Antibody recognition of a DUF3263 domain-containing protein

An arginine on a helix of the target, a DUF3263 domain-containing protein, meets both chains of the antibody Fv examined here. Its side chain offers a long stem for packing and a positive tip. Binding has not been measured; all structures and outcomes are computed.

Target sequence: MTDGGQAGDTGDTGGAAADATPGPLTPAEAAVLAYEGHSWPGPGAKERAIREALGLTPVSYYQLLNALMDDPRALAHAPGTVNRLRRIRAAQRARR

Starting Fv: VH: QITLKESGPTLVKPTQTLTLTCTVSGFSLTKYAVHWIRQPPGKALEWLGVINVDGMKVYNAAFMSRLTITKDNSKNQVVLTMNNMDPVDTATYYCARLGPGGYGFGYWGQGTLVTVSS VL: DIQMTQSPSSLSASVGDRVTITCKASQDISTKVAWYQQKPGKAPKLLIYDASTRVTGVPDRFSGSGYGTDFTFTISSLQPEDIATYFCQQEYSTPATFGQGTKLEIK

The two are predicted to dock like this:
């Protein structure tokens, strides 16, 4: 699913802080989530930034992102982004 | 003009720690990741690792137990530290950056040959 | 790790000859291959990326093609200054991995 501009709802009710405070994300993990919140002119621009600035291949980037989507630390760090990505994933699965 | 230049010792004894410094010019370490790559004499290039703009390091698993990459953005320096050097680590060490458009290593330092021997 | 197997390991050719070098990836890497020229004592120079895109300033005689696992690098008319080792590199996944190189000599 490409660039679907979906407004994120607020709400830390879904999966907000568990019993223990999740540890902080590493700078790279935070950067991956920030890249997902960033508005890109197109997928080519995003891929170039992933390679040049993060030093990752797109394969490695999306493997890390997929792990972060199910990580309580990521939800605590960027709830709007993580909830939006989870809704997109759920919608894609429902349409299949 | 984009340049990278490696500096450090050229002779290291087995078990010692190698420290190499890559000094960059013409671009910012806050905008581009820098990679370390080595080439044993007559052999293929080996990717060692990368430090990205936010300070994250990704290392080749073959080296990660002995490898540290750090940087100082204000000094335009990226530092490679490799512990417990062995004669098989004899190689030319390069720092490199991706070329325009983000594909391939378009910018390389001249390299520095590091010989590990008694 | 993705292995890049290059063929041949060395090659002798005459000025004006067409030279072909191949790389085979151990898995599908789409078009994510780069080709480099390395002269003795010098750093590699990037010639081709994304399988077939020439870097600006690289002469037309250098070209690349391929998709998936099989990639080809060609020099259409060999020049004396083309004496070097040539090698491929996959940029599909981390760690970056390199072919062992093809040493090109002129007869």
């Amino acid at each position: 699913m490409t660039d679907g501009g979906q407004a994120g709802d607020t709400g830390d009710t879904g999966g907000a802080a568990a019993d223990a405070t999740p540890g902080p994300l590493t700078p790279a993990e935070a950067a991956v989530l920030a890249y997902e919140g960033h508005s890109w002119p197109g997928p080519g621009a995003k891929e170039r930034a992933i390679r040049e600035a993060l030093g990752l291949t797109p394969v490695s980037y999306y493997q890390l992102l997929n792990a972060l989507m199910d990580d309580p630390r990521a939800l605590a760090h960027a709830p709007g982004t993580v909830n939006r990505l989870r809704r997109i994933r759920a919608a894609q699965r429902a349409r299949r | 003009q984009i340049t990278l230049k490696e500096s450090g010792p050229t002779l290291v004894k087995p078990t010692q720690t190698l420290t190499l410094t890559c000094t960059v010019s013409g671009f910012s370490l806050t905008k581009y990741a820098v990679h370390w790559i080595r080439q044993p004499p007559g052999k293929a290039l080996e990717w060692l690792g990368v430090i990205n703009v936010d300070g994250m390091k990704v290392y080749n698993a073959a080296f990660m137990s002995r490898l540290t990459i750090t940087k100082d953005n204000s000094k335009n320096q990226v530092v490679l530290t490799m512990n417990n050097m062995d004669p098989v680590d004899t190689a030319t060490y390069y720092c490199a950056r991706l070329g325009p458009g983000g594909y391939g290593f378009g910018y390389w330092g001249q390299g520095t040959l590091v010989t590990v021997s008694s | 790790d993705i292995q890049m197997t290059q063929s041949p390991s060395s090659l002798s050719a005459s000025v004006g000859d067409r030279v072909t070098i191949t790389c085979k990836a151990s898995q599908d890497i789409s078009t994510k291959v780069a080709w480099y020229q390395q002269k003795p004592g010098k750093a590699p120079k990037l010639l081709i990326y994304d399988a077939s895109t020439r870097v600006t300033g690289v002469p037309d005689r250098f070209s690349g093609s391929g998709y998936g696992t099989d990639f080809t690098f060609t020099i259409s008319s060999l020049q004396p200054e083309d004496i070097a080792t040539y090698f491929c590199q996959q940029e599909y996944s981390t760690p970056a991995t390199f072919g062992q190189g093809t040493k090109l000599e002129i007869k």

Binder residues are marked HC (heavy chain) or LC (light chain), and unmarked residues belong to the target. Numbering is sequential along each chain. Initially, HC Leu98 and HC Tyr103 rest against the arginine, Arg51, while HC Ala33 and HC Val53 form backbone hydrogen bonds with Glu52 and Ala53. Each trial modifies the template, the best design so far, and is judged against it.

Trial 1 combines HC Asn52→Tyr, at a residue resting on Leu54, with LC Ser93→Arg, at one grazing Thr57. With both in place, predicted binding is far weaker. No reliable pose emerges, although the larger side chains may crowd the interface.

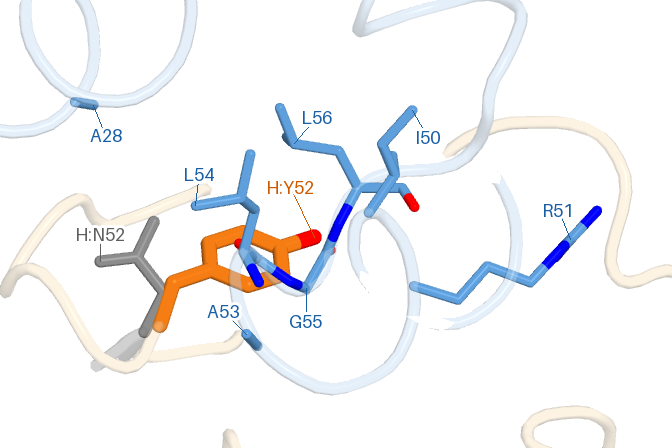
HC Asn52→Tyr overlaid on the template's pose, with the old side chain gray, the new one orange, and target residues including Leu54 and Gly55 blue. Here and below, any dashes link polar atoms that lie close in one sampled model; only those that persist from model to model count as bonds in the text.

Trial 2 makes HC Lys31→Asp and HC Gly101→Asp. The lysine brushes Glu52 and Ala53, the glycine Arg48 and Glu52. The variant is predicted to bind far worse. It cannot be placed with confidence, so repulsion from Glu52 is only a possibility.

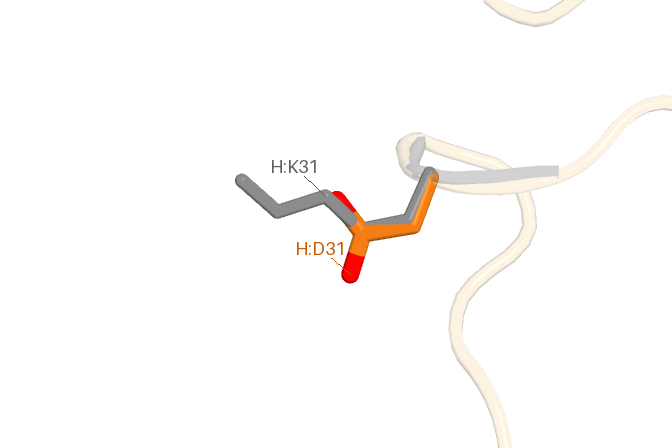
HC Lys31→Asp overlaid on the template's pose, with no target residue near enough to draw.

Trial 3 pairs LC Glu91→Asp with LC Ser93→Asn. The glutamate's backbone bonds to Arg51, and the serine grazes Thr57. The modelled hold tightens, and this variant becomes the template. LC Asp91 adds a salt bridge to Arg51, perhaps because its shorter chain positions the charge better. LC Asn93 lies against Val59 and hydrogen-bonds to Ser60, so either substitution could be responsible.

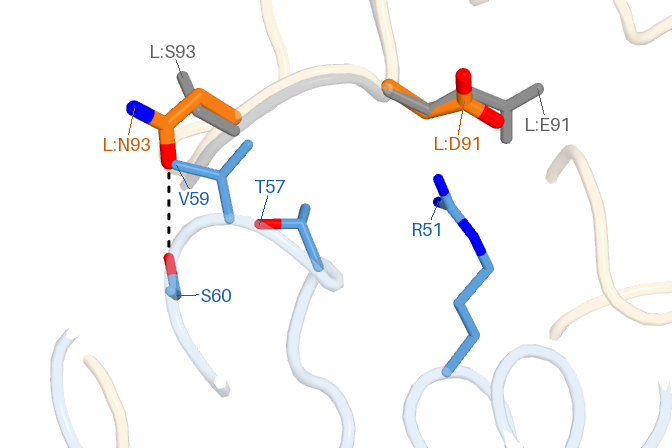
LC Glu91→Asp and LC Ser93→Asn with Arg51, Thr57, Val59 and Ser60.

Trial 4 introduces HC Asp54→Tyr, where the aspartate skims Ala31, and HC Gly101→Asp, near Arg48 and Glu52. The swap is expected to leave a far stronger binder, and both substitutions are kept. The tyrosine covers Ala31 and Leu54, nonpolar surface that probably suits a ring better than a charge. HC Asp101 makes little contact, but the backbone of HC Pro100 gains a bond to Arg48 as HC Gly102 loses one to Glu52.

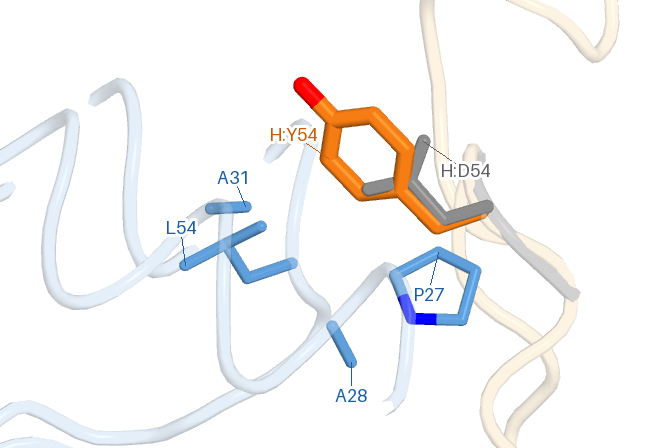
HC Asp54→Tyr with Pro27, Ala28, Ala31 and Leu54, the earlier binder overlaid on the new pose.

Trial 5 makes HC Val53→Phe and HC Lys57→Tyr. The valine sits on Ala53, and the lysine forms a salt bridge with Asp9. Predicted affinity falls sharply. The rings reach Tyr35 and Pro27, respectively, but the binder shifts. Losing the salt bridge and hydrogen bonds to Leu54 and Glu47 probably outweighs the new packing.

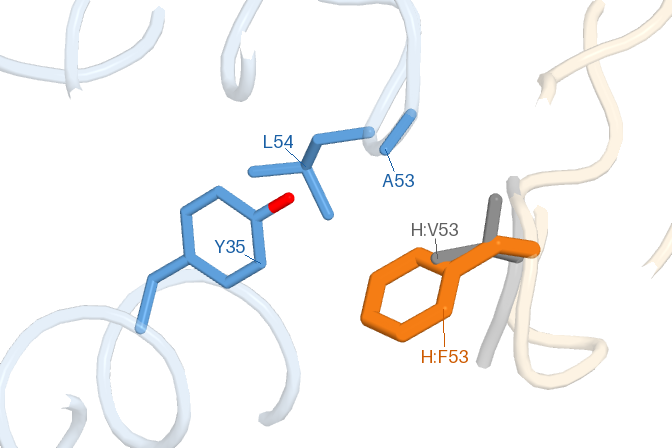
HC Val53→Phe with Tyr35, Ala53 and Leu54, the earlier binder overlaid on the new pose.

Trial 6 makes two reversions: HC Asp101→Gly, near Arg48 and Glu52, and LC Asn93→Ser, at the contact with Val59 and Ser60. The computed change in binding is a decrease. Serine only grazes those partners, and the bond from HC Pro100 to Arg48 disappears; both losses may matter.

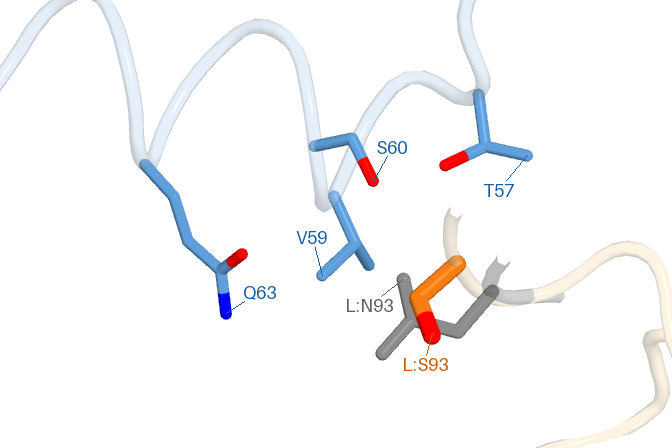
LC Asn93→Ser with Thr57, Val59 and Ser60.

Trial 7 tests HC Asn52→Arg and LC Asn93→Arg. The first asparagine now bonds to the Leu54 backbone, the second to Ser60. With the arginines in place, modelled binding is far weaker than the template's. The pose is uncertain, but long cationic chains may fit poorly where compact amides sat.

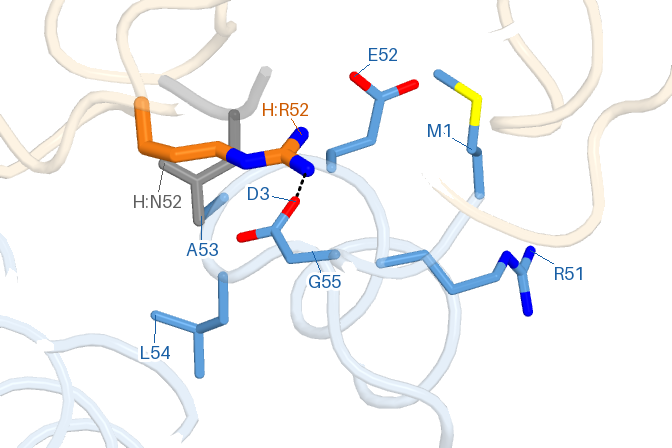
HC Asn52→Arg with Asp3, Arg51, Leu54 and Gly55.

Trial 8 joins HC Asn52→Met, at the Leu54 contact, to HC Val58→Tyr, where valine brushes Gly5 and Leu56. The variant is expected to bind far worse, and has no dependable pose. Methionine lacks the hydrogen-bonding amide, a plausible cause that the paired substitution leaves unproven.

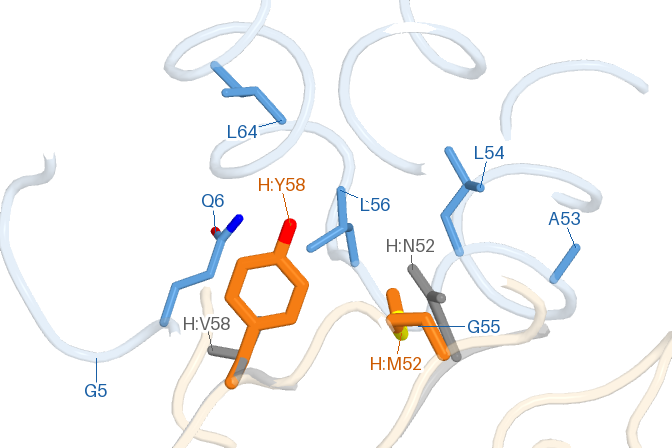
HC Asn52→Met and HC Val58→Tyr overlaid on the template's pose, with Gly5, Leu54 and Leu56.

Trial 9 makes HC Tyr54→Asp and LC Asn93→Ser, replacing the ring on Ala31 and Leu54 and the amide on Val59 and Ser60. The predicted hold loosens. The aspartate finds no lasting partner, the serine touches only lightly, and LC Lys32 loses a salt bridge to Glu47. Reduced packing at both sites probably contributes.

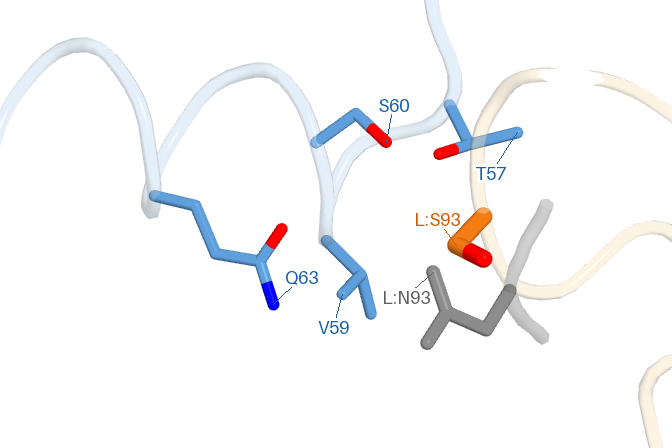
LC Asn93→Ser with Thr57, Val59, Ser60 and Gln63.

Trial 10 combines HC Val53→Asp, on Ala53, with HC Gly102→Gln, where glycine skims Arg48, Arg51 and Glu52. The swap is predicted to leave a far weaker binder. No trustworthy pose shows why; charge against alanine or bulk against the helix could be the cause.

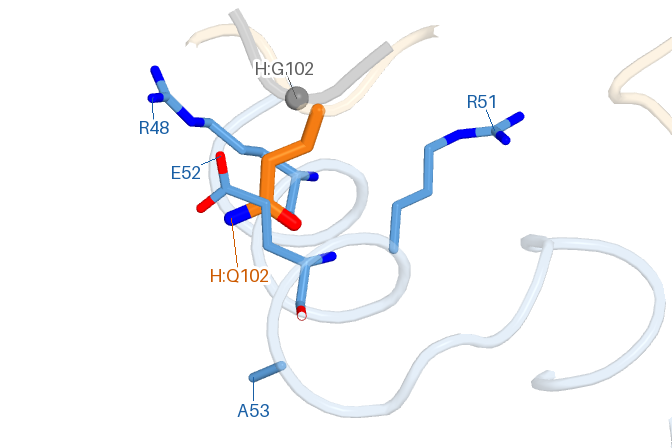
HC Gly102→Gln overlaid on the template's pose, with Arg48, Arg51 and Glu52.

Trial 11 pairs HC Tyr54→Asn, on Ala31 and Leu54, with HC Asp101→Gly, near Arg48 and Glu52. Predicted affinity drops steeply. Asparagine scarcely reaches the nonpolar patch, and HC Pro100 loses its bond to Arg48. A new backbone bond from the glycine to Glu52 apparently cannot compensate.

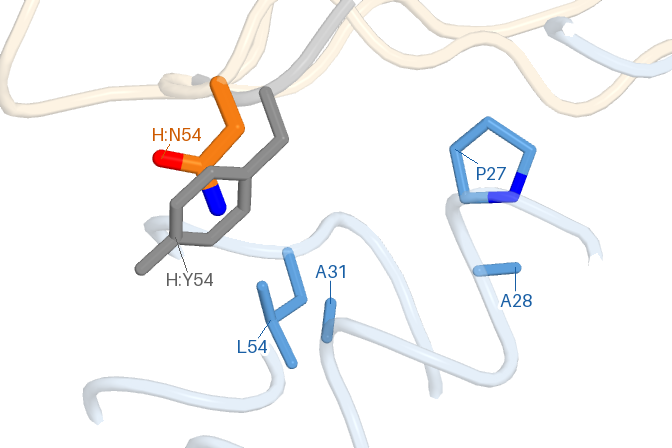
HC Tyr54→Asn with Pro27, Ala28, Ala31 and Leu54.

Trial 12 makes HC Ala33→Gly, at the backbone bond to Glu52, and HC Val58→Asn, near Gly5 and Leu56. The computed effect is reduced binding. The backbone bond survives and the asparagine only brushes Gly55 and Leu56, so contacts explain little. Glycine may make the loop more flexible.

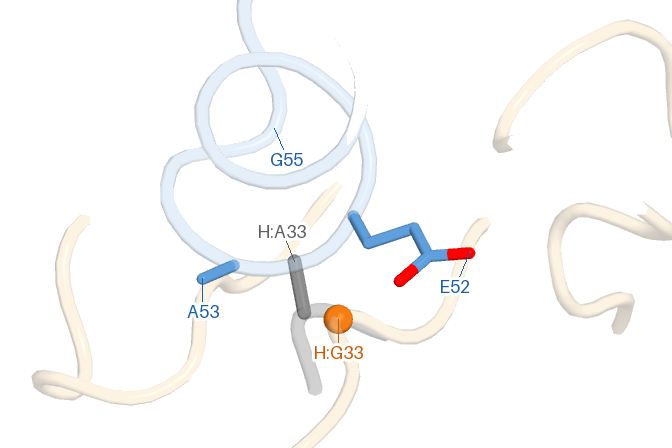
HC Ala33→Gly with Glu52, Ala53 and Gly55.

Trial 13 introduces HC Gly55→Asp, at a residue with no regular partner, and LC Asn93→Asp, at the contact with Val59 and Ser60. With these in place, predicted binding is stronger, and the variant becomes the template. HC Asp55 grazes Thr2, while LC Asp93 keeps Val59 but loses the Ser60 bond. HC Tyr54 gains packing on Ala28, which may help, though the cause is unclear.

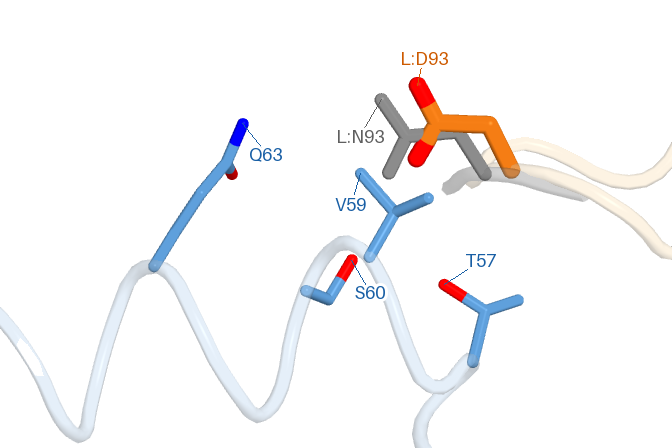
LC Asn93→Asp with Thr57, Val59 and Ser60.

Trial 14 repeats HC Tyr54→Asn and HC Asp101→Gly on this template. The ring spans Pro27, Ala28, Ala31 and Leu54, and the aspartate skims Arg48 and Glu52. The variant is modelled to bind worse. Asparagine retains only Pro27 and Ala28, suggesting that covering the whole patch matters.

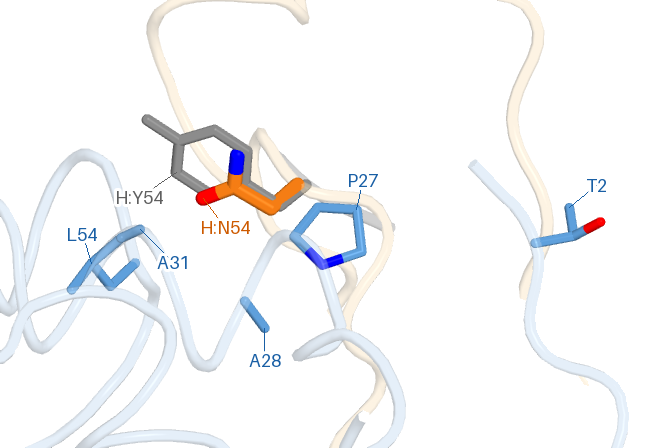
HC Tyr54→Asn with Thr2, Pro27, Ala28, Ala31 and Leu54.

Trial 15 tests HC Tyr32→Asp and HC Leu98→Pro. Both original residues lie against Glu52, and the leucine also meets Arg51. The computed hold loosens greatly. Aspartate brings like charge close to Glu52, and proline gives up the Arg51 packing; both are plausible penalties.

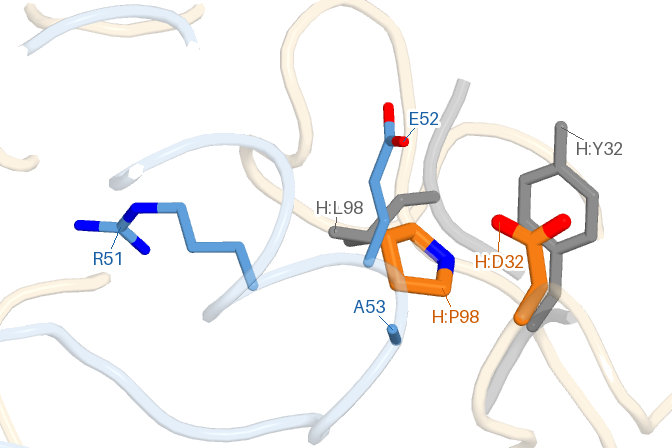
HC Tyr32→Asp and HC Leu98→Pro with Arg51, Glu52 and Ala53.

Trial 16 makes HC Val53→Ile, on Ala53, and LC Asp93→Glu, on Val59, each adding one carbon. The swap is expected to yield a much weaker binder. Isoleucine keeps its contacts, but glutamate no longer rests firmly on Val59. The binder moves, and Glu47 loses its salt bridge to LC Lys32 and its packing with HC Tyr103, suggesting little room at one or both positions.

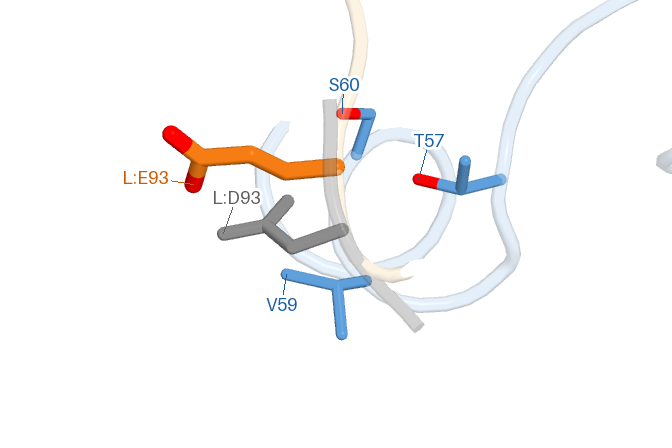
LC Asp93→Glu with Thr57, Val59 and Ser60.

Trial 17 combines HC Val58→Trp, where valine brushes Leu56, with LC Asp93→Leu, on Val59. Predicted affinity goes down. Tryptophan settles on Leu56 and leucine on Val59, but the binder shifts. HC Tyr54 trades Pro27 and Ala28 for Tyr35, and HC Tyr103 loses its Glu47 hydrogen bond, losses that probably exceed the gains.

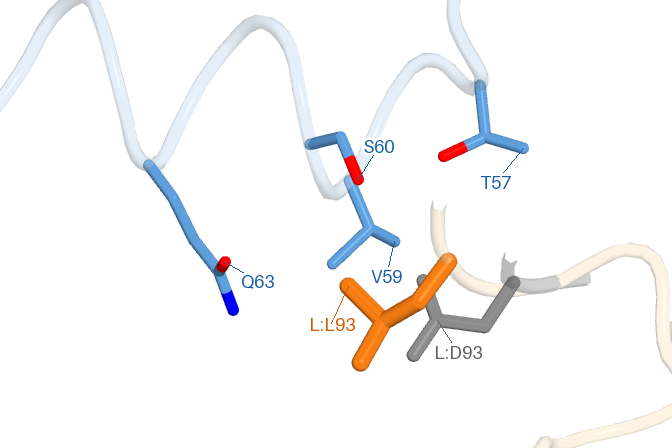
LC Asp93→Leu with Thr57, Val59, Ser60 and Gln63.

The best design is that of trial 13, predicted to bind far better than the starting Fv through a confidently modelled interface. It carries HC Asp54→Tyr, HC Gly55→Asp, HC Gly101→Asp, LC Glu91→Asp and LC Ser93→Asp.

Final Fv: VH: QITLKESGPTLVKPTQTLTLTCTVSGFSLTKYAVHWIRQPPGKALEWLGVINVYDMKVYNAAFMSRLTITKDNSKNQVVLTMNNMDPVDTATYYCARLGPDGYGFGYWGQGTLVTVSS VL: DIQMTQSPSSLSASVGDRVTITCKASQDISTKVAWYQQKPGKAPKLLIYDASTRVTGVPDRFSGSGYGTDFTFTISSLQPEDIATYFCQQDYDTPATFGQGTKLEIK

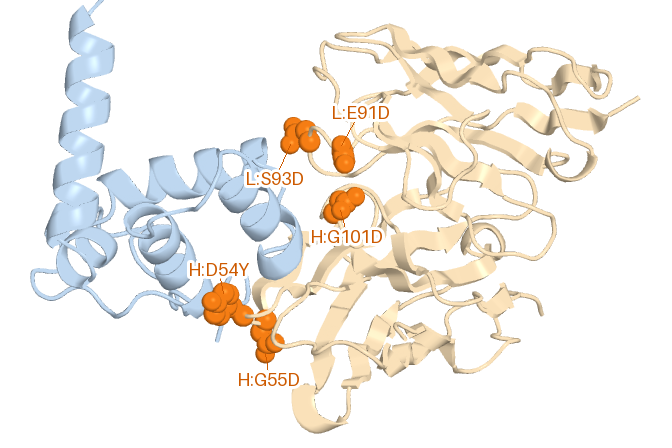
The final complex, with the target pale blue, the binder pale orange and the substituted side chains as orange spheres.

Because substitutions come in pairs, preferences at single positions are inferences. The predictions favor surrounding Arg51 with HC Leu98, HC Tyr103 and a short acid at LC 91, while HC Tyr103 and LC Lys32 engage Glu47. Along Glu52 to Leu54, they favor packing by HC Tyr32, backbone bonds from HC Ala33 and HC Val53, and the small amide of HC Asn52. An aromatic ring at HC 54 suits the patch of Pro27, Ala28, Ala31 and Leu54, and aspartate or asparagine at LC 93 fits beside Val59. Aspartate at HC 101 accompanies the best designs despite little direct contact. The predictions disfavor larger side chains at HC 52, HC 53 and LC 93, small polar ones at HC 54, acids at HC 31 or HC 32 near Glu52, and added bulk that displaces the established pose.